# Designing a minibinder against a DUF4404 family protein

The target is a DUF4404 family protein from Porticoccaceae.

Target sequence: MTSEDLKTQIQELRQQLEYASKTDSHVKDMFGSLMEDIVVLATQGPEEVDAEGVKDQLEQRATDFENRHPRIASLMRQLMDLLAKMGI

Starting binder sequence: SSPEERRRLREKSREALEMHRSGASDDEMIDFVRRFFREQGKSSQGAEIGAHLLVNLVIFRAAQQ

Predicted starting complex, target first:
Amino acid sequence: MTSEDLKTQIQELRQQLEYASKTDSHVKDMFGSLMEDIVVLATQGPEEVDAEGVKDQLEQRATDFENRHPRIASLMRQLMDLLAKMGI
Amino acid sequence: SSPEERRRLREKSREALEMHRSGASDDEMIDFVRRFFREQGKSSQGAEIGAHLLVNLVIFRAAQQ
């Protein structure tokens, strides 16, 4: 995986969240906390304990998005898979 | 992570937003946030990923105001 792929996936996720937030206030209200959780996950070291359960929470949010926002769910899972391949 | 890590993250996000509104480029914001994560002891890769994520959050917040 290249850093270009990661940058592109992050930008696409932001764009899809922006688009969805225009017509879905739940998405708008959760955008900040969602992005913060992904930042926390991505910056955890391989030996750090995920005491807050951020990975599980993000997986649940991706599942919650599947019905109304399947593209967002897909992008979240792709990003989490990419992070896992990088040892995160 | 801890409540303190979340607080520091939010503080840094606000600083980057101020940079953005003052005309800083995306690259300048990314450099700023990358340094923050490296100073906290995060790996080079984690710092890079985290910086891109946080700057995209900042861009979204700027568009909302």
């Amino acid at each position: 995986m290249t850093s270009e792929d990661l940058k592109t996936q992050i930008q696409e996720l932001r764009q899809q969240l922006e688009y969805a937030s225009k017509t879905d206030s739940h998405v708008k209200d959760m955008f900040g906390s969602l992005m913060e959780d992904i930042v926390v996950l991505a910056t955890q070291g391989p030996e750090e304990v995920d005491a807050e359960g951020v990975k599980d929470q993000l997986e649940q949010r991706a599942t919650d998005f599947e019905n109304r926002h399947p593209r967002i769910a897909s992008l979240m899972r792709q990003l989490m898979d990419l992070l896992a391949k990088m040892g995160i | 992570s801890s409540p303190e890590e979340r607080r520091r993250l939010r503080e840094k996000s606000r600083e980057a937003l101020e940079m953005h509104r003052s005309g800083a480029s995306d690259d300048e914001m990314i450099d700023f946030v990358r340094r923050f994560f490296r100073e906290q002891g995060k790996s080079s890769q984690g710092a890079e990923i985290g910086a891109h994520l946080l700057v995209n959050l900042v861009i979204f917040r700027a568009a909302q105001q």

All structures and binding effects described here are computed, and none has been measured.

## Round 1

What does swapping G to A at position 50, in the binder's third helix, do?

Prediction: Computed affinity is about level with the starting design, which remains the reference for comparison. Binder G50 only grazes target V39 and T43, while alanine's methyl group rests against V39. Elsewhere, packing increases, but binder S1 loses its hydrogen bond to target E52 and binder R61 its salt bridge to target E36. These changes may cancel.

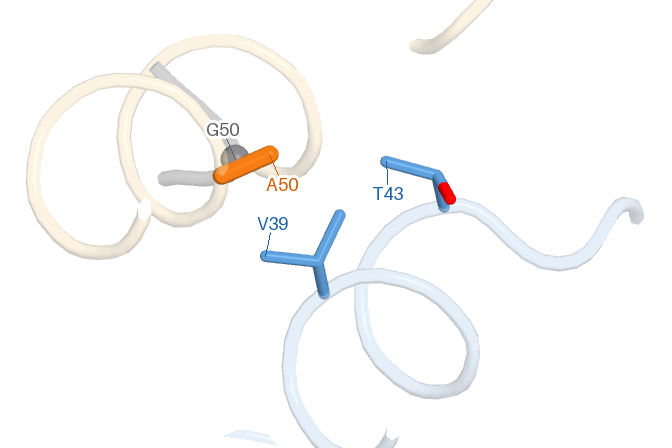
G to A at position 50, with the old side chain gray, the new one orange, and target V39 and T43 blue. In every panel, a dashed line is a polar contact in that particular model; the text counts only contacts that most of the models share.

## Round 2

How do S to K at position 1 and A to D at position 63 fare together?

Prediction: The pair is computed to be strongly unfavorable. At the binder's tip, K1 gives up serine's hydrogen bond to target E52. In the third helix, D63 brings a negative charge near target E18, which alanine only brushed. Repulsion is plausible, though the two effects cannot be separated.

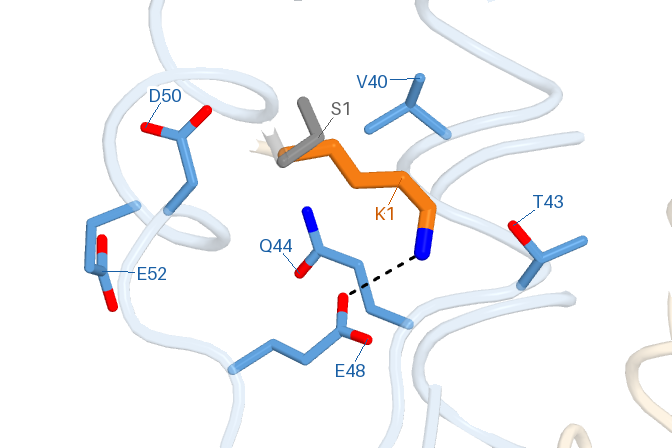
S to K at position 1, shown with target Q44, E48, D50 and E52.

## Round 3

What follows from R to D at position 6 with Q to E at position 64?

Prediction: Predicted affinity is lower. R6, in the binder's first helix, forms salt bridges with target E36, D37 and E52 and lies against V40. Aspartate keeps none of these, and its charge probably suits this acidic patch poorly. Binder E64 settles against target K28, but the pair is still a net loss.

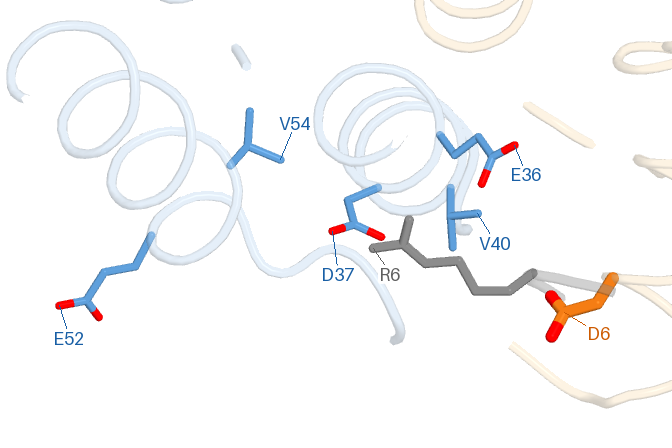
R to D at position 6, shown with target E36, D37, V40 and E52.

## Round 4

What about R to W at position 6 and F to Y at position 60?

Prediction: Modelled affinity is far lower. Binder W6 lies against target E36 and V40 but cannot form arginine's salt bridges. In the third helix, Y60 keeps the ring's contacts with target E18, S21 and F31 and adds R14 and L17. Lost charge pairing may matter, although a cost from tyrosine cannot be excluded.

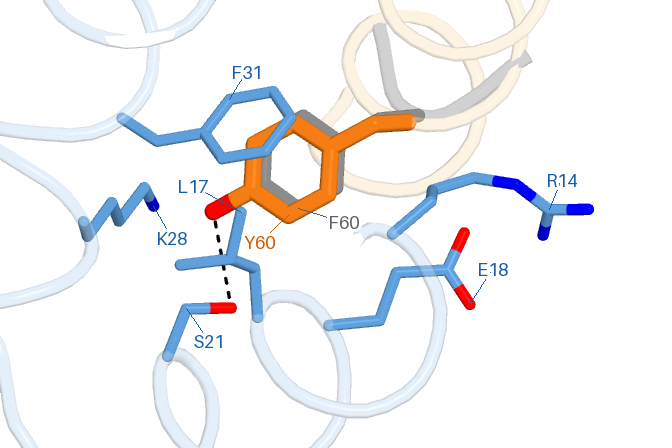
F to Y at position 60, with target R14, L17, E18, S21 and F31.

## Round 5

How does the binder respond to R to V at position 6 plus I to Y at position 59?

Prediction: These swaps are computed to be very unfavorable. The short, uncharged binder V6 scarcely reaches target E36 and forms no salt bridges. Binder Y59 only skims target R14 and E18, whereas isoleucine sat against R14. Both sites loosen, so either could contribute.

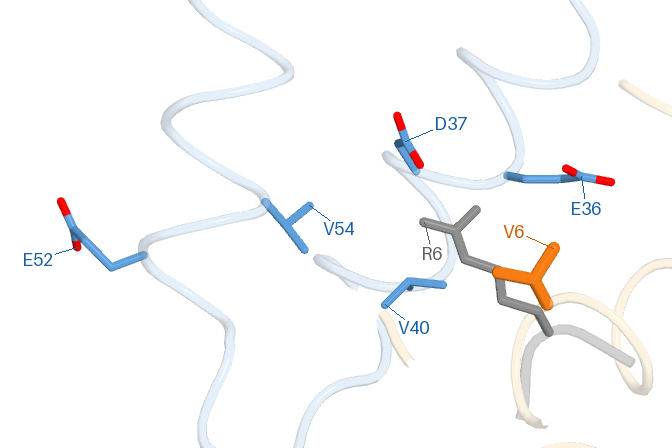
R to V at position 6, shown with target E36, D37, V40 and E52.

## Round 6

What happens with L to D at position 53 alone?

Prediction: Predicted affinity falls far below the reference. L53, in the binder's third helix, nestles against target I10, I38 and V39. Aspartate holds no lasting contact, the binder shifts, and its R6 loses salt bridges to target E36 and E52. The likely cause is the cost of placing a charge against a hydrophobic surface.

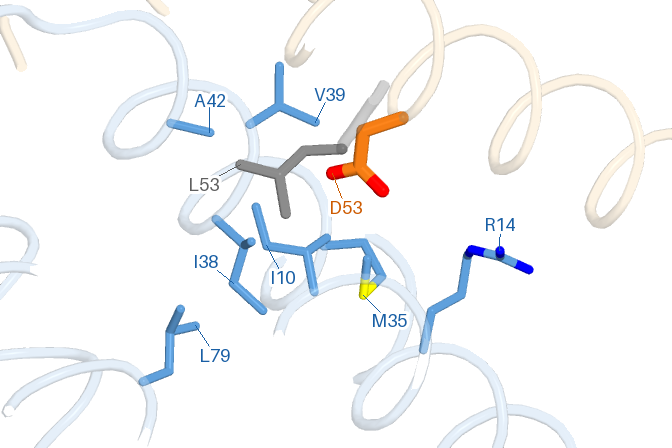
L to D at position 53, with target I10, M35, I38 and V39.

## Round 7

Does S to N at position 1 make a difference?

Prediction: The swap is computed to be strongly unfavorable. Target E52 loses both its hydrogen bond from binder position 1 and its salt bridge with binder R6. The contacts do not fully explain so large a drop, since that hydrogen bond also disappears in round 1 without a net cost.

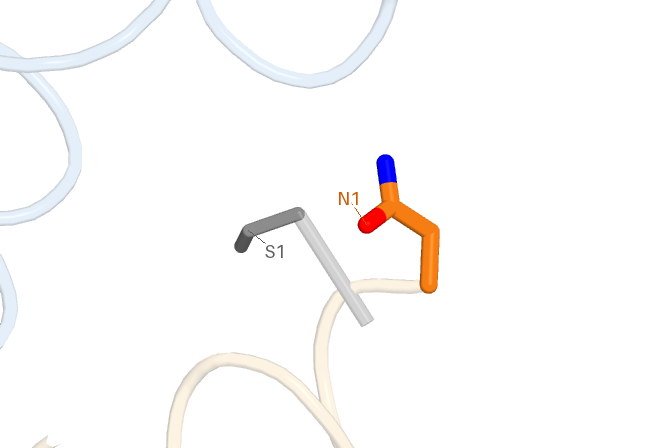
S to N at position 1, with the old binder overlaid on the new pose and no target residue near enough to draw.

## Round 8

What comes of S to R at position 1 alongside F to Y at position 60?

Prediction: Computed affinity is much lower. Binder R1 only grazes target E48, and target E52 again loses its links to binder positions 1 and 6. Binder Y60 gains a hydrogen bond to target S21 and contact with R14. Round 7 makes position 1 a suspect, but tyrosine's own effect is unresolved.

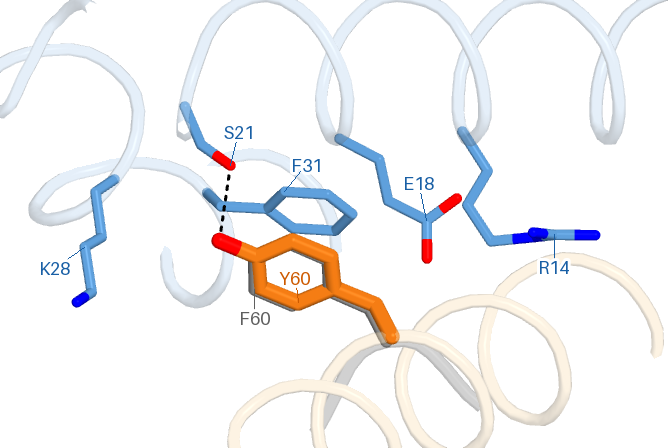
F to Y at position 60, with target R14, E18, S21 and F31.

## Round 9

Where do S to D at position 1 and K to Y at position 42 lead?

Prediction: Together they are computed to be highly unfavorable. Binder D1 finds no stable partner. In the binder's loop, Y42 trades lysine's salt bridge with target E48 for a hydrogen bond to the backbone of target T43 and contact with G45. Both swaps make the binder more negative, which may be costly near this acidic region.

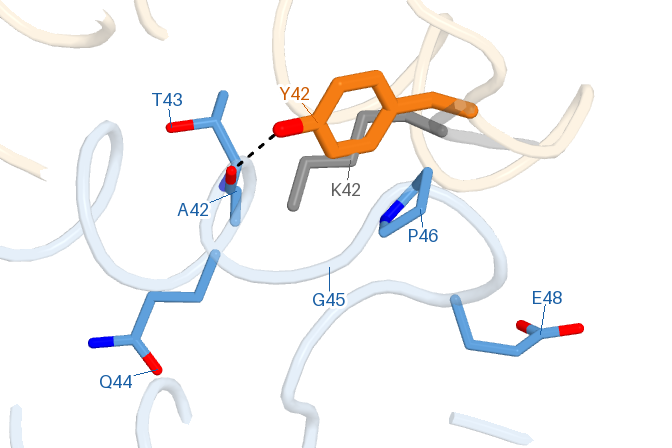
K to Y at position 42, with target T43, G45 and E48.

## Round 10

What is the effect of I to F at position 49?

Prediction: Predicted affinity is essentially unchanged, so the starting design stays the reference. Binder I49 sits among target L6, A42, L83 and M86. The larger ring leaves M86 but reaches target I10, I38 and L79, suggesting that this hydrophobic patch accepts either shape. Both links to target E52 lost in round 7 vanish here too, so they seem dispensable in some settings.

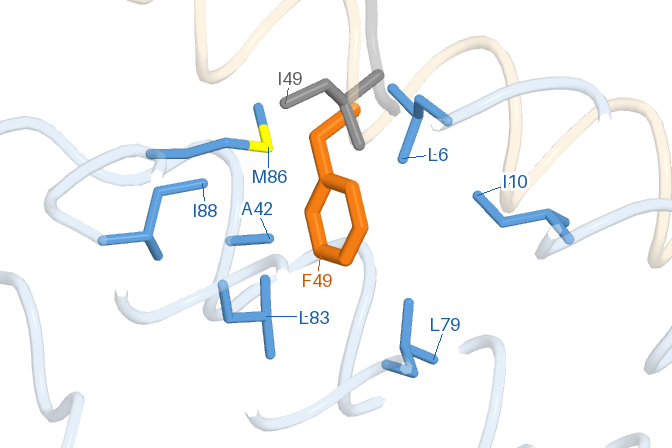
I to F at position 49, with target L6, I10, A42, L79, L83 and M86.

## Round 11

How do D to E at position 26 and L to A at position 53 compare with the reference?

Prediction: The pair is computed to be favorable, and both swaps enter the new reference. In the binder's second helix, D26 had no lasting contact, while the longer E26 hydrogen bonds to target Q11. Binder A53 keeps target I38, gives up I10 and V39, and meets M35.

Elsewhere, binder D27 gains a salt bridge to target K7, while binder R6 loses those to target E36 and D37. A small nonpolar residue may let the helices settle differently, but neither swap can be credited alone.

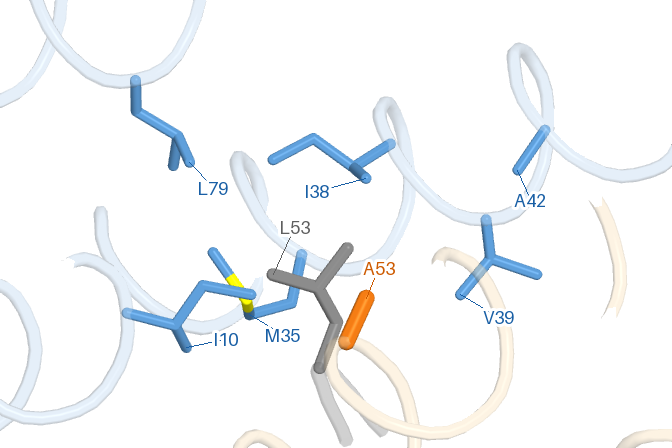
L to A at position 53, with target I10, M35, I38 and V39.

## Round 12

What does H to I at position 52 do on this background?

Prediction: Predicted affinity is higher, and I52 is carried into the reference. Histidine at this third-helix site touches target L6 and K7. Isoleucine keeps both and adds S3, while binder I30 also comes against target K7. A branched hydrocarbon probably fits better than a polar ring beside leucine and the carbon stem of lysine.

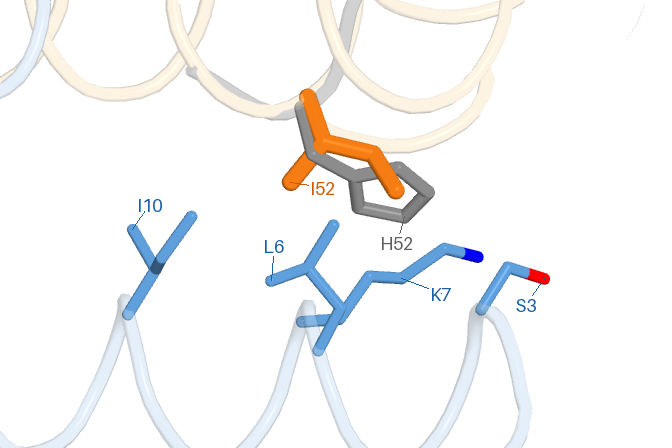
H to I at position 52, with target S3, L6, K7 and I10.

## Round 13

What changes with E to Q at position 5 and L to M at position 54?

Prediction: The pair is computed to be roughly neutral and is not kept. Binder Q5 removes a negative charge near target E48 but only brushes Q44. Binder M54, like the leucine before it, hardly reaches target V39. Both positions appear peripheral in this reference.

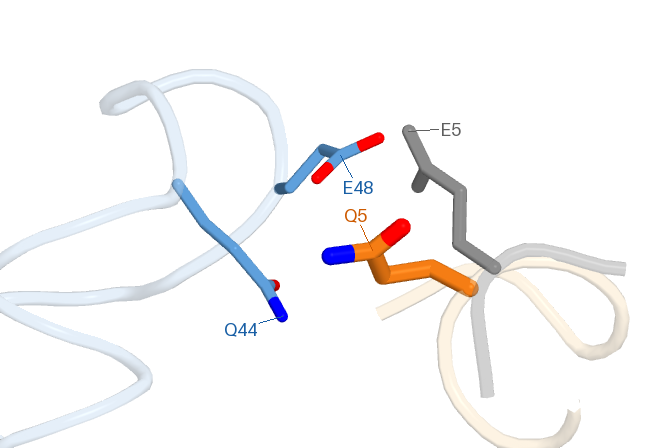
E to Q at position 5, with target Q44 and E48.

## Round 14

How does N to G at position 56 turn out?

Prediction: Modelled affinity is far lower. Binder N56 lies against target I10 and F31 and hydrogen bonds to R14, whereas glycine only grazes R14 and F31. Binder E26 also loses its hold on target Q11. Removing a side chain that both packs and bonds probably explains the drop, and glycine's flexibility may also weaken the third helix.

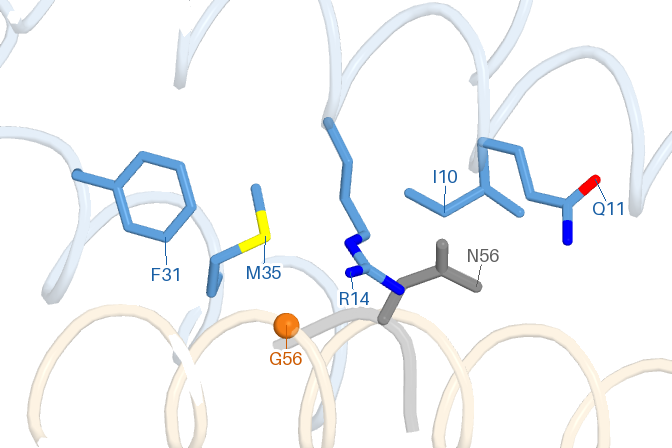
N to G at position 56, with target I10, Q11, R14 and F31.

## Round 15

Does Q to L at position 45 matter?

Prediction: Predicted affinity holds about steady, and the reference keeps glutamine. Both side chains rest on target M86 from the start of the binder's third helix, but only glutamine hydrogen bonds to its backbone. That bond may be worth little, or leucine's hydrophobic contact may make up for it.

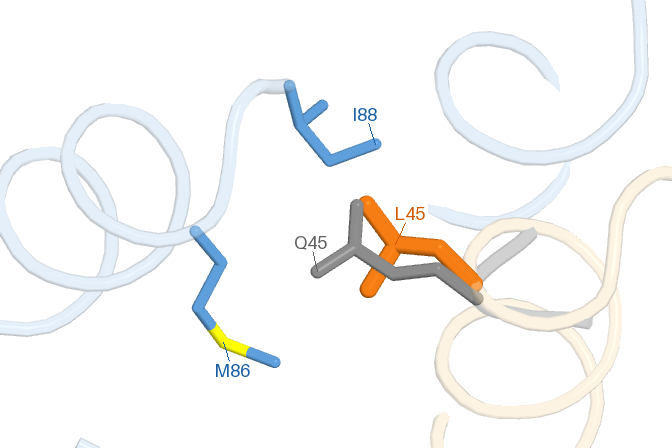
Q to L at position 45, with target M86 and I88.

## Round 16

What results from E to I at position 5 with E to V at position 26?

Prediction: The combination is computed to be unfavorable. In the reference, binder E26 lies against target Q11, hydrogen bonds to it, and forms a salt bridge with target R14. Valine loses all of this, while binder I5 only skims target Q44 and E48. Position 26 is the likelier cause, though it is not tested alone.

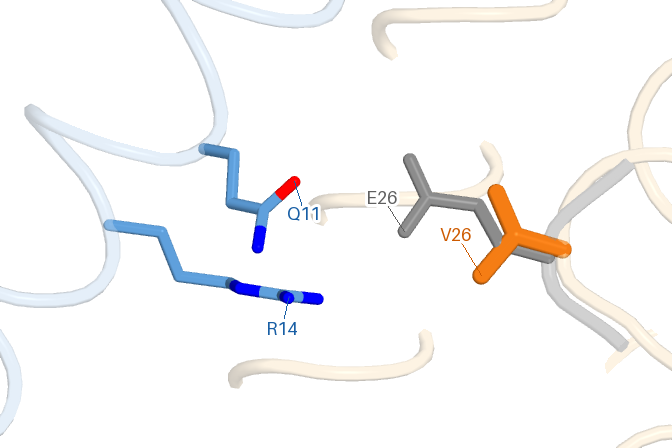
E to V at position 26, with target Q11 and R14.

## Round 17

What does E to Y at position 5 bring?

Prediction: Computed affinity is about the same, and the reference stands. Binder Y5 removes the like charge near target E48 but makes only glancing contact with target T43. As in round 13, easing that apparent repulsion seems to offer little.

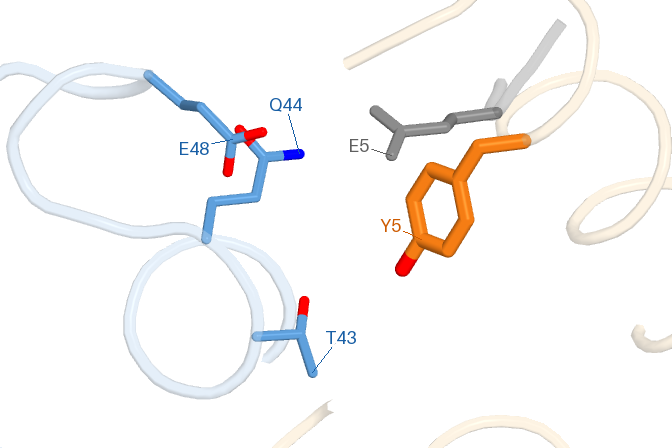
E to Y at position 5, with target T43, Q44 and E48.

## Which design comes out best?

The design from round 12 has far higher predicted affinity than the start, and its interface is modelled with confidence. It carries D to E at position 26, H to I at position 52 and L to A at position 53.

Final binder sequence: SSPEERRRLREKSREALEMHRSGASEDEMIDFVRRFFREQGKSSQGAEIGAIALVNLVIFRAAQQ

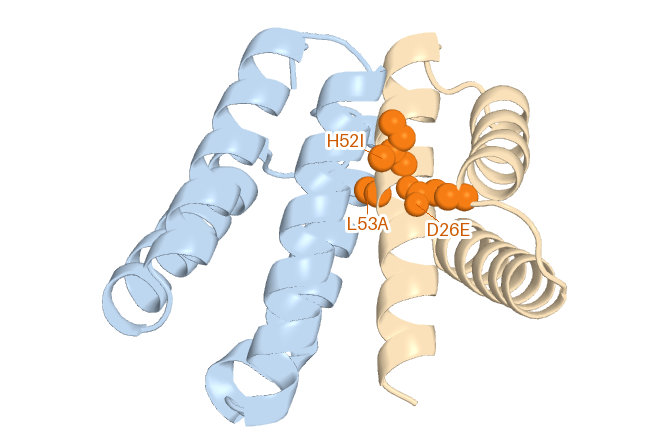
The final complex, with the target pale blue, the binder pale orange and the side chains that differ from the start as orange spheres.

## What does this target want from a binder?

The predictions favor a largely nonpolar face on the binder's third helix. That means isoleucine at 52 against target S3, L6 and K7, and a bulky hydrophobic residue at 49 near target L6 and A42. Position 53 should stay nonpolar, with alanine favored when paired with E26. Binder L57 and F60 extend this face over target M35 and F31.

Polar partners complete the modelled interface: binder N56 bonds to target R14, binder E26 to target Q11 and R14, and binder D27 to target K7. Binder positions 5, 45, 50 and 54 show some tolerance.

The predictions argue against aspartate at 53, glycine at 56 and, less directly, valine at 26. On the starting design, every variant replacing binder S1 or R6 has lower predicted affinity, although neither residue holds a steady contact in the final interface. Swaps at 6 and tyrosine at 60 appear only in pairs, so the case against them is less certain.